Student: The target is the archaeal UPF0147 protein 2C9_orf22, with this sequence: MSAENLENIRQAVAILQTLANDNVIPRNVRRSIKSVIDTLNDGSLTPAVRAANAIAALEEIAQDPNVPSYARVTLWNAFSYLERIREA

The starting minibinder has this sequence: SREERIRATFERRLRAFLYFLRPFLSEEQLEELREIMEELGETGDEEATREALERLIEKVREREGEEAAESVKRVAYSFVEDHVDLLRQ

Predicted structure:
Amino acid sequence: MSAENLENIRQAVAILQTLANDNVIPRNVRRSIKSVIDTLNDGSLTPAVRAANAIAALEEIAQDPNVPSYARVTLWNAFSYLERIREA
Amino acid sequence: SREERIRATFERRLRAFLYFLRPFLSEEQLEELREIMEELGETGDEEATREALERLIEKVREREGEEAAESVKRVAYSFVEDHVDLLRQ
Repeated sequence: MSAENLENIRQAVAILQTLANDNVIPRNVRRSIKSVIDTLNDGSLTPAVRAANAIAALEEIAQDPNVPSYARVTLWNAFSYLERIREA
Repeated sequence: SREERIRATFERRLRAFLYFLRPFLSEEQLEELREIMEELGETGDEEATREALERLIEKVREREGEEAAESVKRVAYSFVEDHVDLLRQ
């Protein structure tokens, strides 16, 4: 596990936290984002497993038509950090 | 195989990428973006892809404005960089 993997997770969590606290975003979307954050903070899992699970969840959120446009760019930024994580 | 892993990863990323950008683009622009990125997936030609993206981004700027164009540019260039990095692995 490299320091880069953990830093990418920290960056993704920081980005997602801004959306989780944004009351303009529908409540079901905010709950899904909070669940992604919990996954990323699960110390019982390797960074690669956390990222894989979070990526799958973010893909599901991106399919939700109720996600506001401005939130989609922010979600992509988090997704991109997580896609950088390498196995090991 | 490596080629199968790369293709599967590309297809997953492309699907997500298009969903993330859908609100910024017309249906016609979204189809054009899909075609540009499918060509990247087939050829790996970063330069040609960036040139095609610049033309599309200008159309977005004209119709949707500067903020939309910059959002699309950032996300699309990020996708291209991620794919080029994947090819190097």

Every structure and every effect on binding discussed here comes from computation, with no experiment behind it.

The first mutant is F17W, in the binder's helix 1, where F17 rests against the target's W76. How does it fare?

Tutor: It is predicted to be strongly deleterious. The mutant cannot be placed reliably on the target, so there are no new contacts to read, but the larger ring may not fit beside W76. The starting design remains the template, the best design so far, on which each mutant is built.

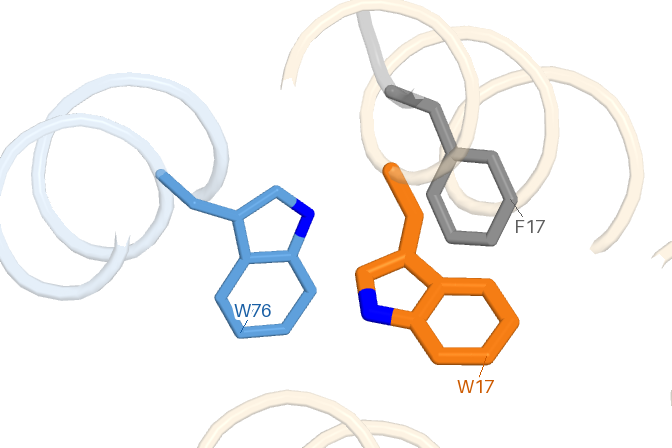
F17W beside target W76, with the old side chain in gray, the new one in orange and the target in blue. In every panel, a dashed line is a polar contact in that particular model; the text goes by what most predictions agree on, which may be fewer bonds.

Student: What about R12M with F17D? In helix 1, R12 forms a salt bridge with target E83, and F17 has that contact with W76.

Tutor: The pair is predicted to be highly deleterious, and no dependable complex emerges. Putting a charge against an aromatic ring may be costly, and methionine cannot form a salt bridge, but this mutant does not separate the two effects.

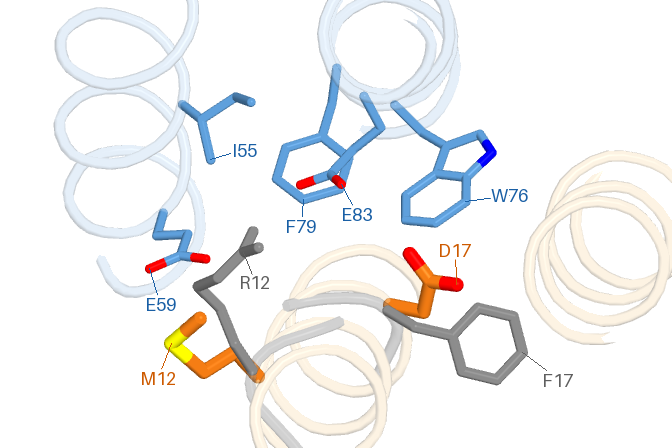
R12M and F17D, laid onto the template's pose, near target I55, E59, W76, F79 and E83.

Student: In helix 4, the binder's S78 hydrogen-bonds to target W76 and S80. What does S78T do?

Tutor: That swap is predicted to be neutral, so the template keeps serine. Threonine only grazes those two residues, which suggests that the hydrogen bonds contribute little.

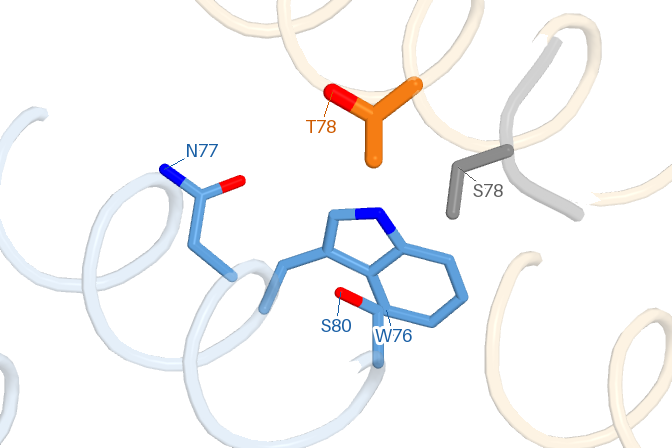
S78T with target W76, N77 and S80.

Student: The binder's R13, in helix 1, lies against target E83 and forms a salt bridge with it. And R13D?

Tutor: A strongly deleterious effect is predicted, with no trustworthy bound arrangement. The likely cause is charge reversal: aspartate would repel the glutamate that arginine attracts.

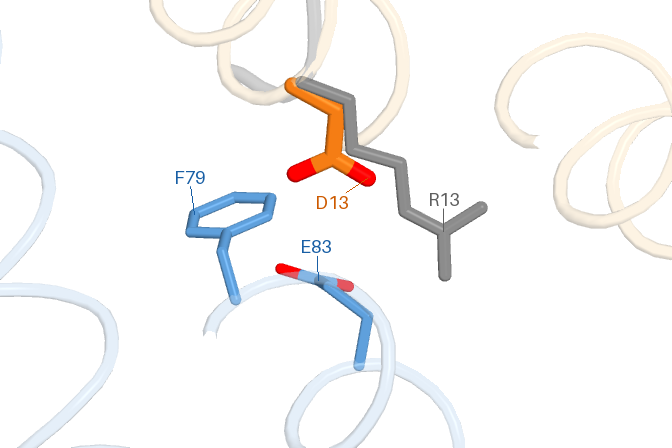
R13D, laid onto the template's pose, near target F79 and E83.

Student: A16, a turn further along that helix, touches the target's F79. What happens with A16I?

Tutor: It is predicted to be strongly beneficial, and this mutant becomes the template. Isoleucine reaches both F79 and E59 on the target, and the binder's R15 gains a salt bridge with E59. The larger hydrophobic side chain probably fills space that alanine leaves empty.

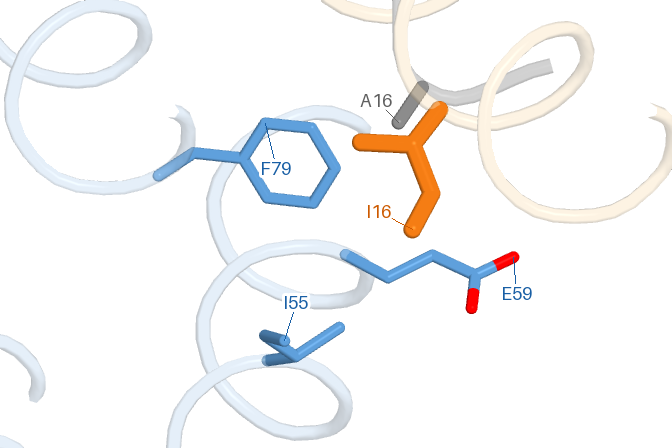
A16I among target I55, E59 and F79.

Student: Next is R13K with Q89M. R13 pairs with target E83, while Q89, at the binder's tail, just brushes target R86.

Tutor: Together they are predicted to be severely deleterious. Lysine lies against target W76 and F79 instead of pairing with E83, M89 finds no lasting partner, and the binder's S78 stops packing against W76. Positive charge alone may not be enough at position 13, though the swaps are not tested apart.

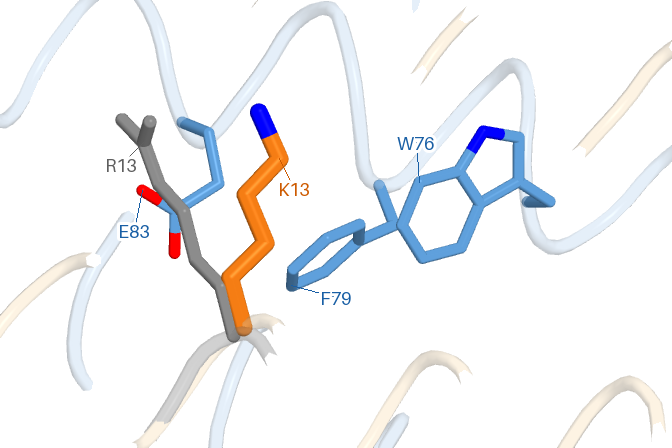
R13K with target W76, F79 and E83.

Student: How about F17I with Y19N? F17 contacts target W76. Y19, also in helix 1, lies across target E59, A62 and Q63 and makes a backbone hydrogen bond to R72.

Tutor: This mutant is predicted to be strongly deleterious. I17 still meets W76, as I16 now does, but N19 only skims the tyrosine's partners, and the binder's F20 loses contact with R72. Lost packing at position 19 is a plausible cause, although isoleucine at 17 may share the blame.

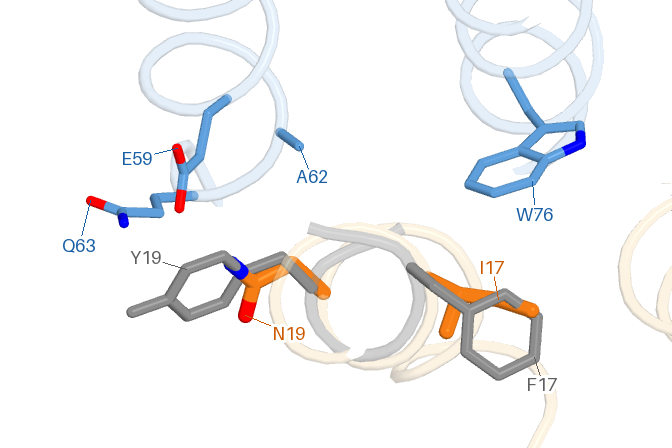
Y19N and F17I with target E59, A62, Q63 and W76.

Student: And Y19I with F79A? Y19 has those same partners, and the binder's own F79, in helix 4, leans on target W76.

Tutor: The combination is predicted to be deleterious. I19 keeps the packing partners but loses the backbone hydrogen bond, and A79 still touches W76. The binder's F20 and S78 lose their packing against target R72 and W76, respectively. Its R74 gains contact with target V73, while its R5 comes near the like-charged target R86. Smaller side chains may loosen the fit, but neither swap can be singled out.

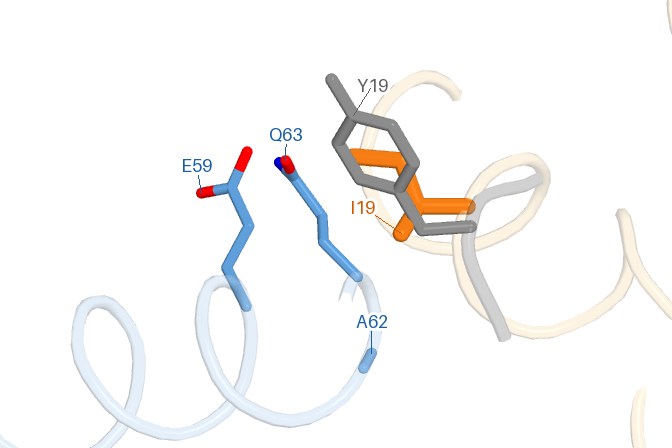
Y19I with target E59, A62 and Q63.

Student: F20, in the binder's helix 1, sits among target A62, R72, L75 and W76. What comes of F20L?

Tutor: It is predicted to be beneficial and joins A16I in the template. Leucine keeps those neighbors and adds a backbone hydrogen bond to R72, while the binder's R13 gains contact with target F79. A smaller side chain that is still hydrophobic may let the helix settle more snugly.

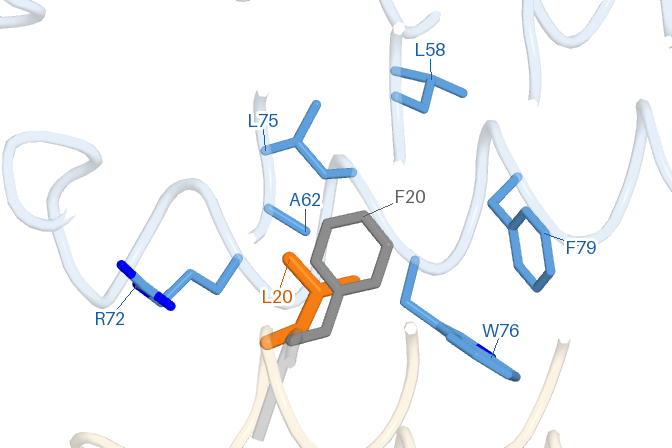
F20L among target L58, A62, R72, L75, W76 and F79.

Student: In helix 4, the binder's V75 nestles against target V73 and W76. What about V75Y?

Tutor: Tyrosine there is predicted to be highly deleterious. No reliable complex is available to inspect, but a bulky ring probably crowds a space that suits valine.

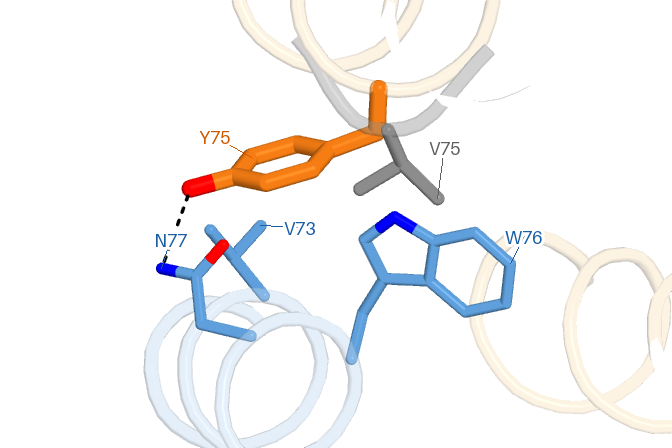
V75Y with target V73, W76 and N77.

Student: Its neighbor R74 has no persistent contact with the target. Does R74E matter?

Tutor: The effect is predicted to be neutral, and the template is unchanged. Glutamate touches target V73 and hydrogen-bonds to N77, so extra contacts do not necessarily improve predicted binding.

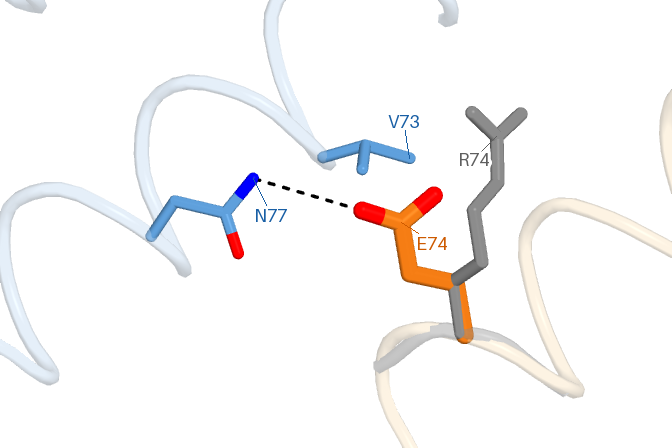
R74E with target V73 and N77.

Student: Also in helix 4, V80I comes with D82M. The binder's V80 makes no regular contact with the target, and D82 hydrogen-bonds to target S80.

Tutor: This pair is predicted to be beneficial, and both swaps enter the template. M82 spreads over target W76, F79, S80 and E83, while I80 still has no stable partner there. Methionine plausibly adds hydrophobic packing and removes a negative charge near E83, but I80 could also help from within the binder, so the credit stays with the pair.

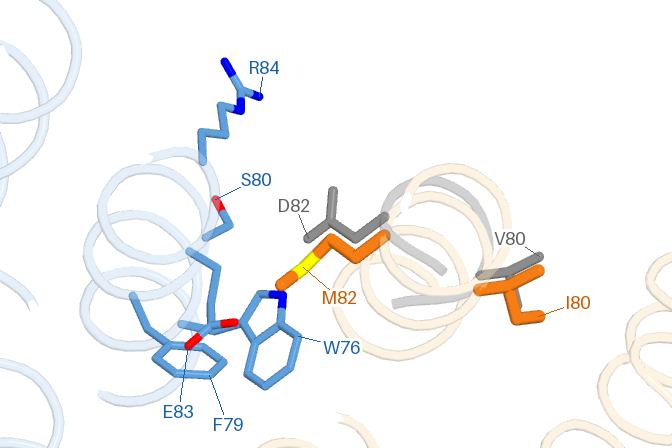
D82M and V80I with target W76, F79, S80, E83 and R84.

Student: Back in helix 1, F24 rests on target S69 and R72. How does F24D do?

Tutor: It is predicted to be deleterious. Aspartate makes a hydrogen bond to S69 and a salt bridge with R72, but the binder's Y19 loses its backbone hydrogen bond to R72. The new polar contacts apparently fail to repay that loss and the missing ring.

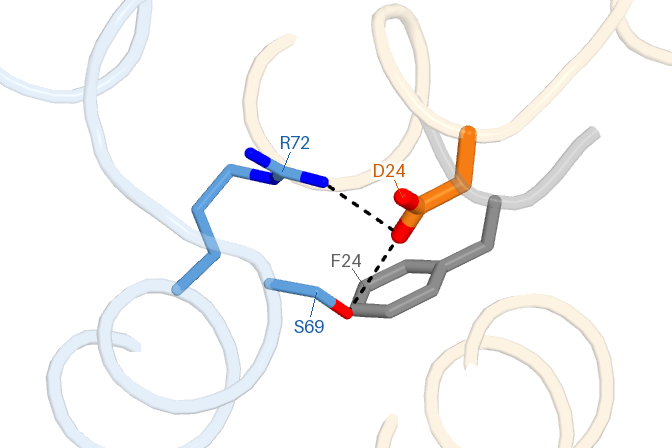
F24D with target S69 and R72.

Student: What about R12V, at the binder arginine that forms a salt bridge with target E83 alongside R13?

Tutor: That is predicted to be neutral, and arginine stays. Valine gives up the salt bridge and only brushes target I55, so this bridge seems dispensable. That hints that F17D is the greater problem in the earlier pair with R12M, though the swap and template differ.

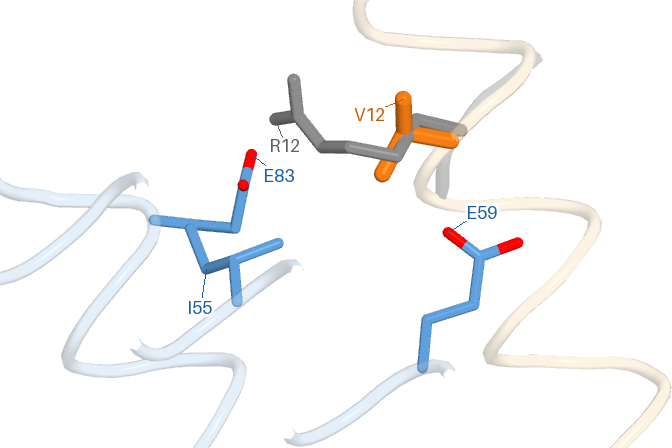
R12V with target I55, E59 and E83.

Student: Another mutant combines I16N and F17V. In the template, I16 contacts target E59, W76 and F79, and F17 contacts W76.

Tutor: The prediction is strongly deleterious, and the binder's placement becomes uncertain. A polar residue at 16 probably undoes the hydrophobic packing of isoleucine, and valine may be too short at 17, but their shares are unknown.

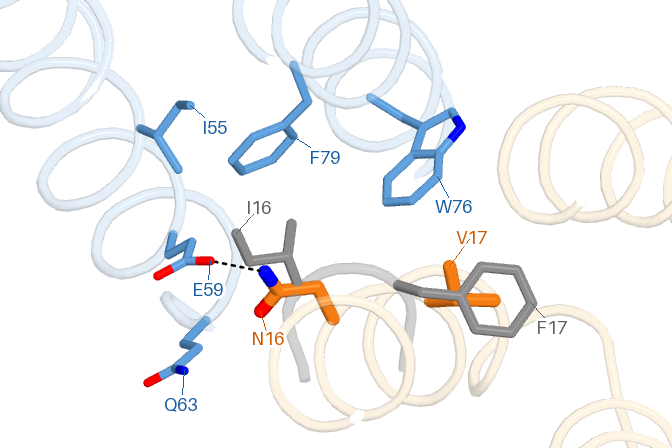
I16N and F17V with target I55, E59, Q63, W76 and F79.

Student: And Y19L with R74E? Y19 covers target E59, A62 and Q63, with its backbone bond to R72, while R74 has no lasting target contact.

Tutor: They are predicted to be neutral together, so neither is kept. L19 retains A62, Q63 and the backbone bond, and E74 again meets target V73 and N77. The binder's R15 now packs against E59, while I16 loses target W76. Since R74E alone is neutral on an earlier template, leucine seems an adequate substitute for tyrosine.

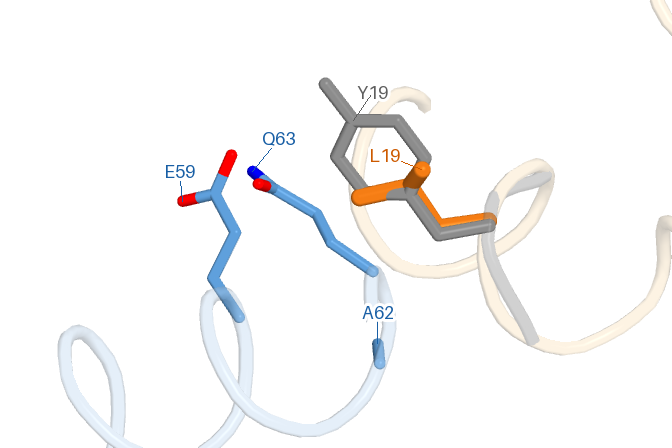
Y19L with target E59, A62 and Q63.

Student: S71, in the binder's helix 4, makes only glancing contact with target V73. What does S71V give?

Tutor: It is predicted to be neutral and is not carried forward. Valine settles against V73 and the binder's R12 gains contact with target I55, but the binder's V75 loses V73. One contact may simply replace another.

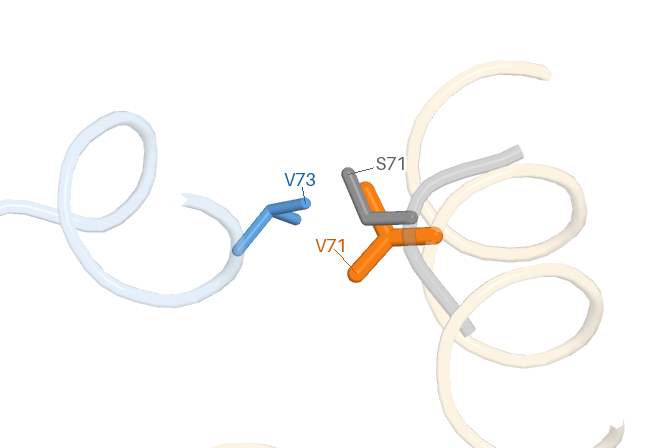
S71V beside target V73.

Student: What about F17M, where the binder's phenylalanine lies against target W76?

Tutor: A neutral effect is predicted, so phenylalanine stays. Methionine keeps the contact with W76, and the binder's R74 picks up target V73. A flexible hydrophobic chain of similar size can apparently do the ring's job.

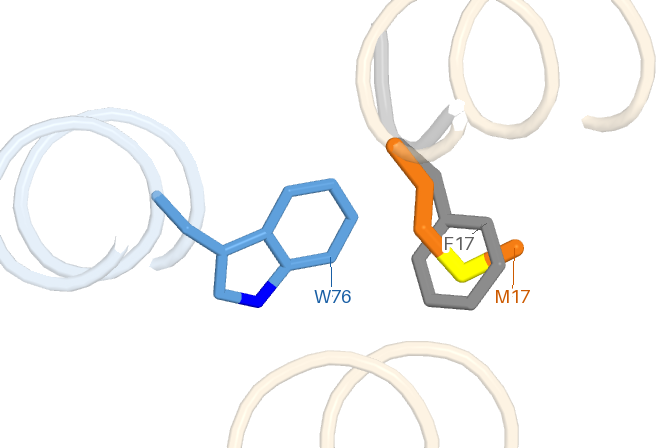
F17M beside target W76.

Student: Which design ranks highest overall?

Tutor: The template carrying A16I, F20L, V80I and D82M. Together these swaps are predicted to be strongly beneficial relative to the start, and the interface is modelled with confidence. Its sequence is: SREERIRATFERRLRIFLYLLRPFLSEEQLEELREIMEELGETGDEEATREALERLIEKVREREGEEAAESVKRVAYSFIEMHVDLLRQ

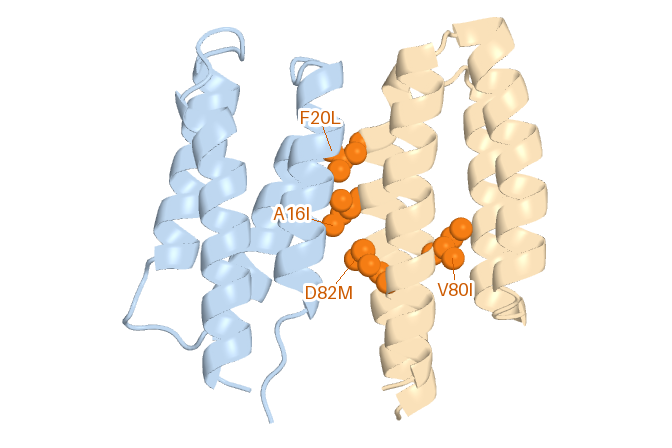
The whole final complex, with the target in pale blue, the binder in pale orange and the side chains that differ from the start as orange spheres.

Student: So what does this target want from a binder?

Tutor: The predictions favor well-fitted hydrophobic side chains around the target's W76 and F79. From the binder's helix 1, that means isoleucine over alanine at 16, phenylalanine or methionine at 17, and leucine over phenylalanine at 20. Helix 4 completes the cover with valine at 75, phenylalanine at 79 and methionine at 82, the last tested only alongside isoleucine at 80. Around that patch, they favor arginine at 13 facing target E83, tyrosine or leucine at 19 over target A62 and Q63, and phenylalanine at 24 against target S69 and R72.

Binder positions 12, 71, 74 and 78 each tolerate the single swap tried. The predictions argue against oversized rings at 17 and 75 and against aspartate at 13 or 24, even where it gains a salt bridge. Small polar side chains at 16, 17 and 19 also look unfavorable, though that evidence comes only from paired swaps.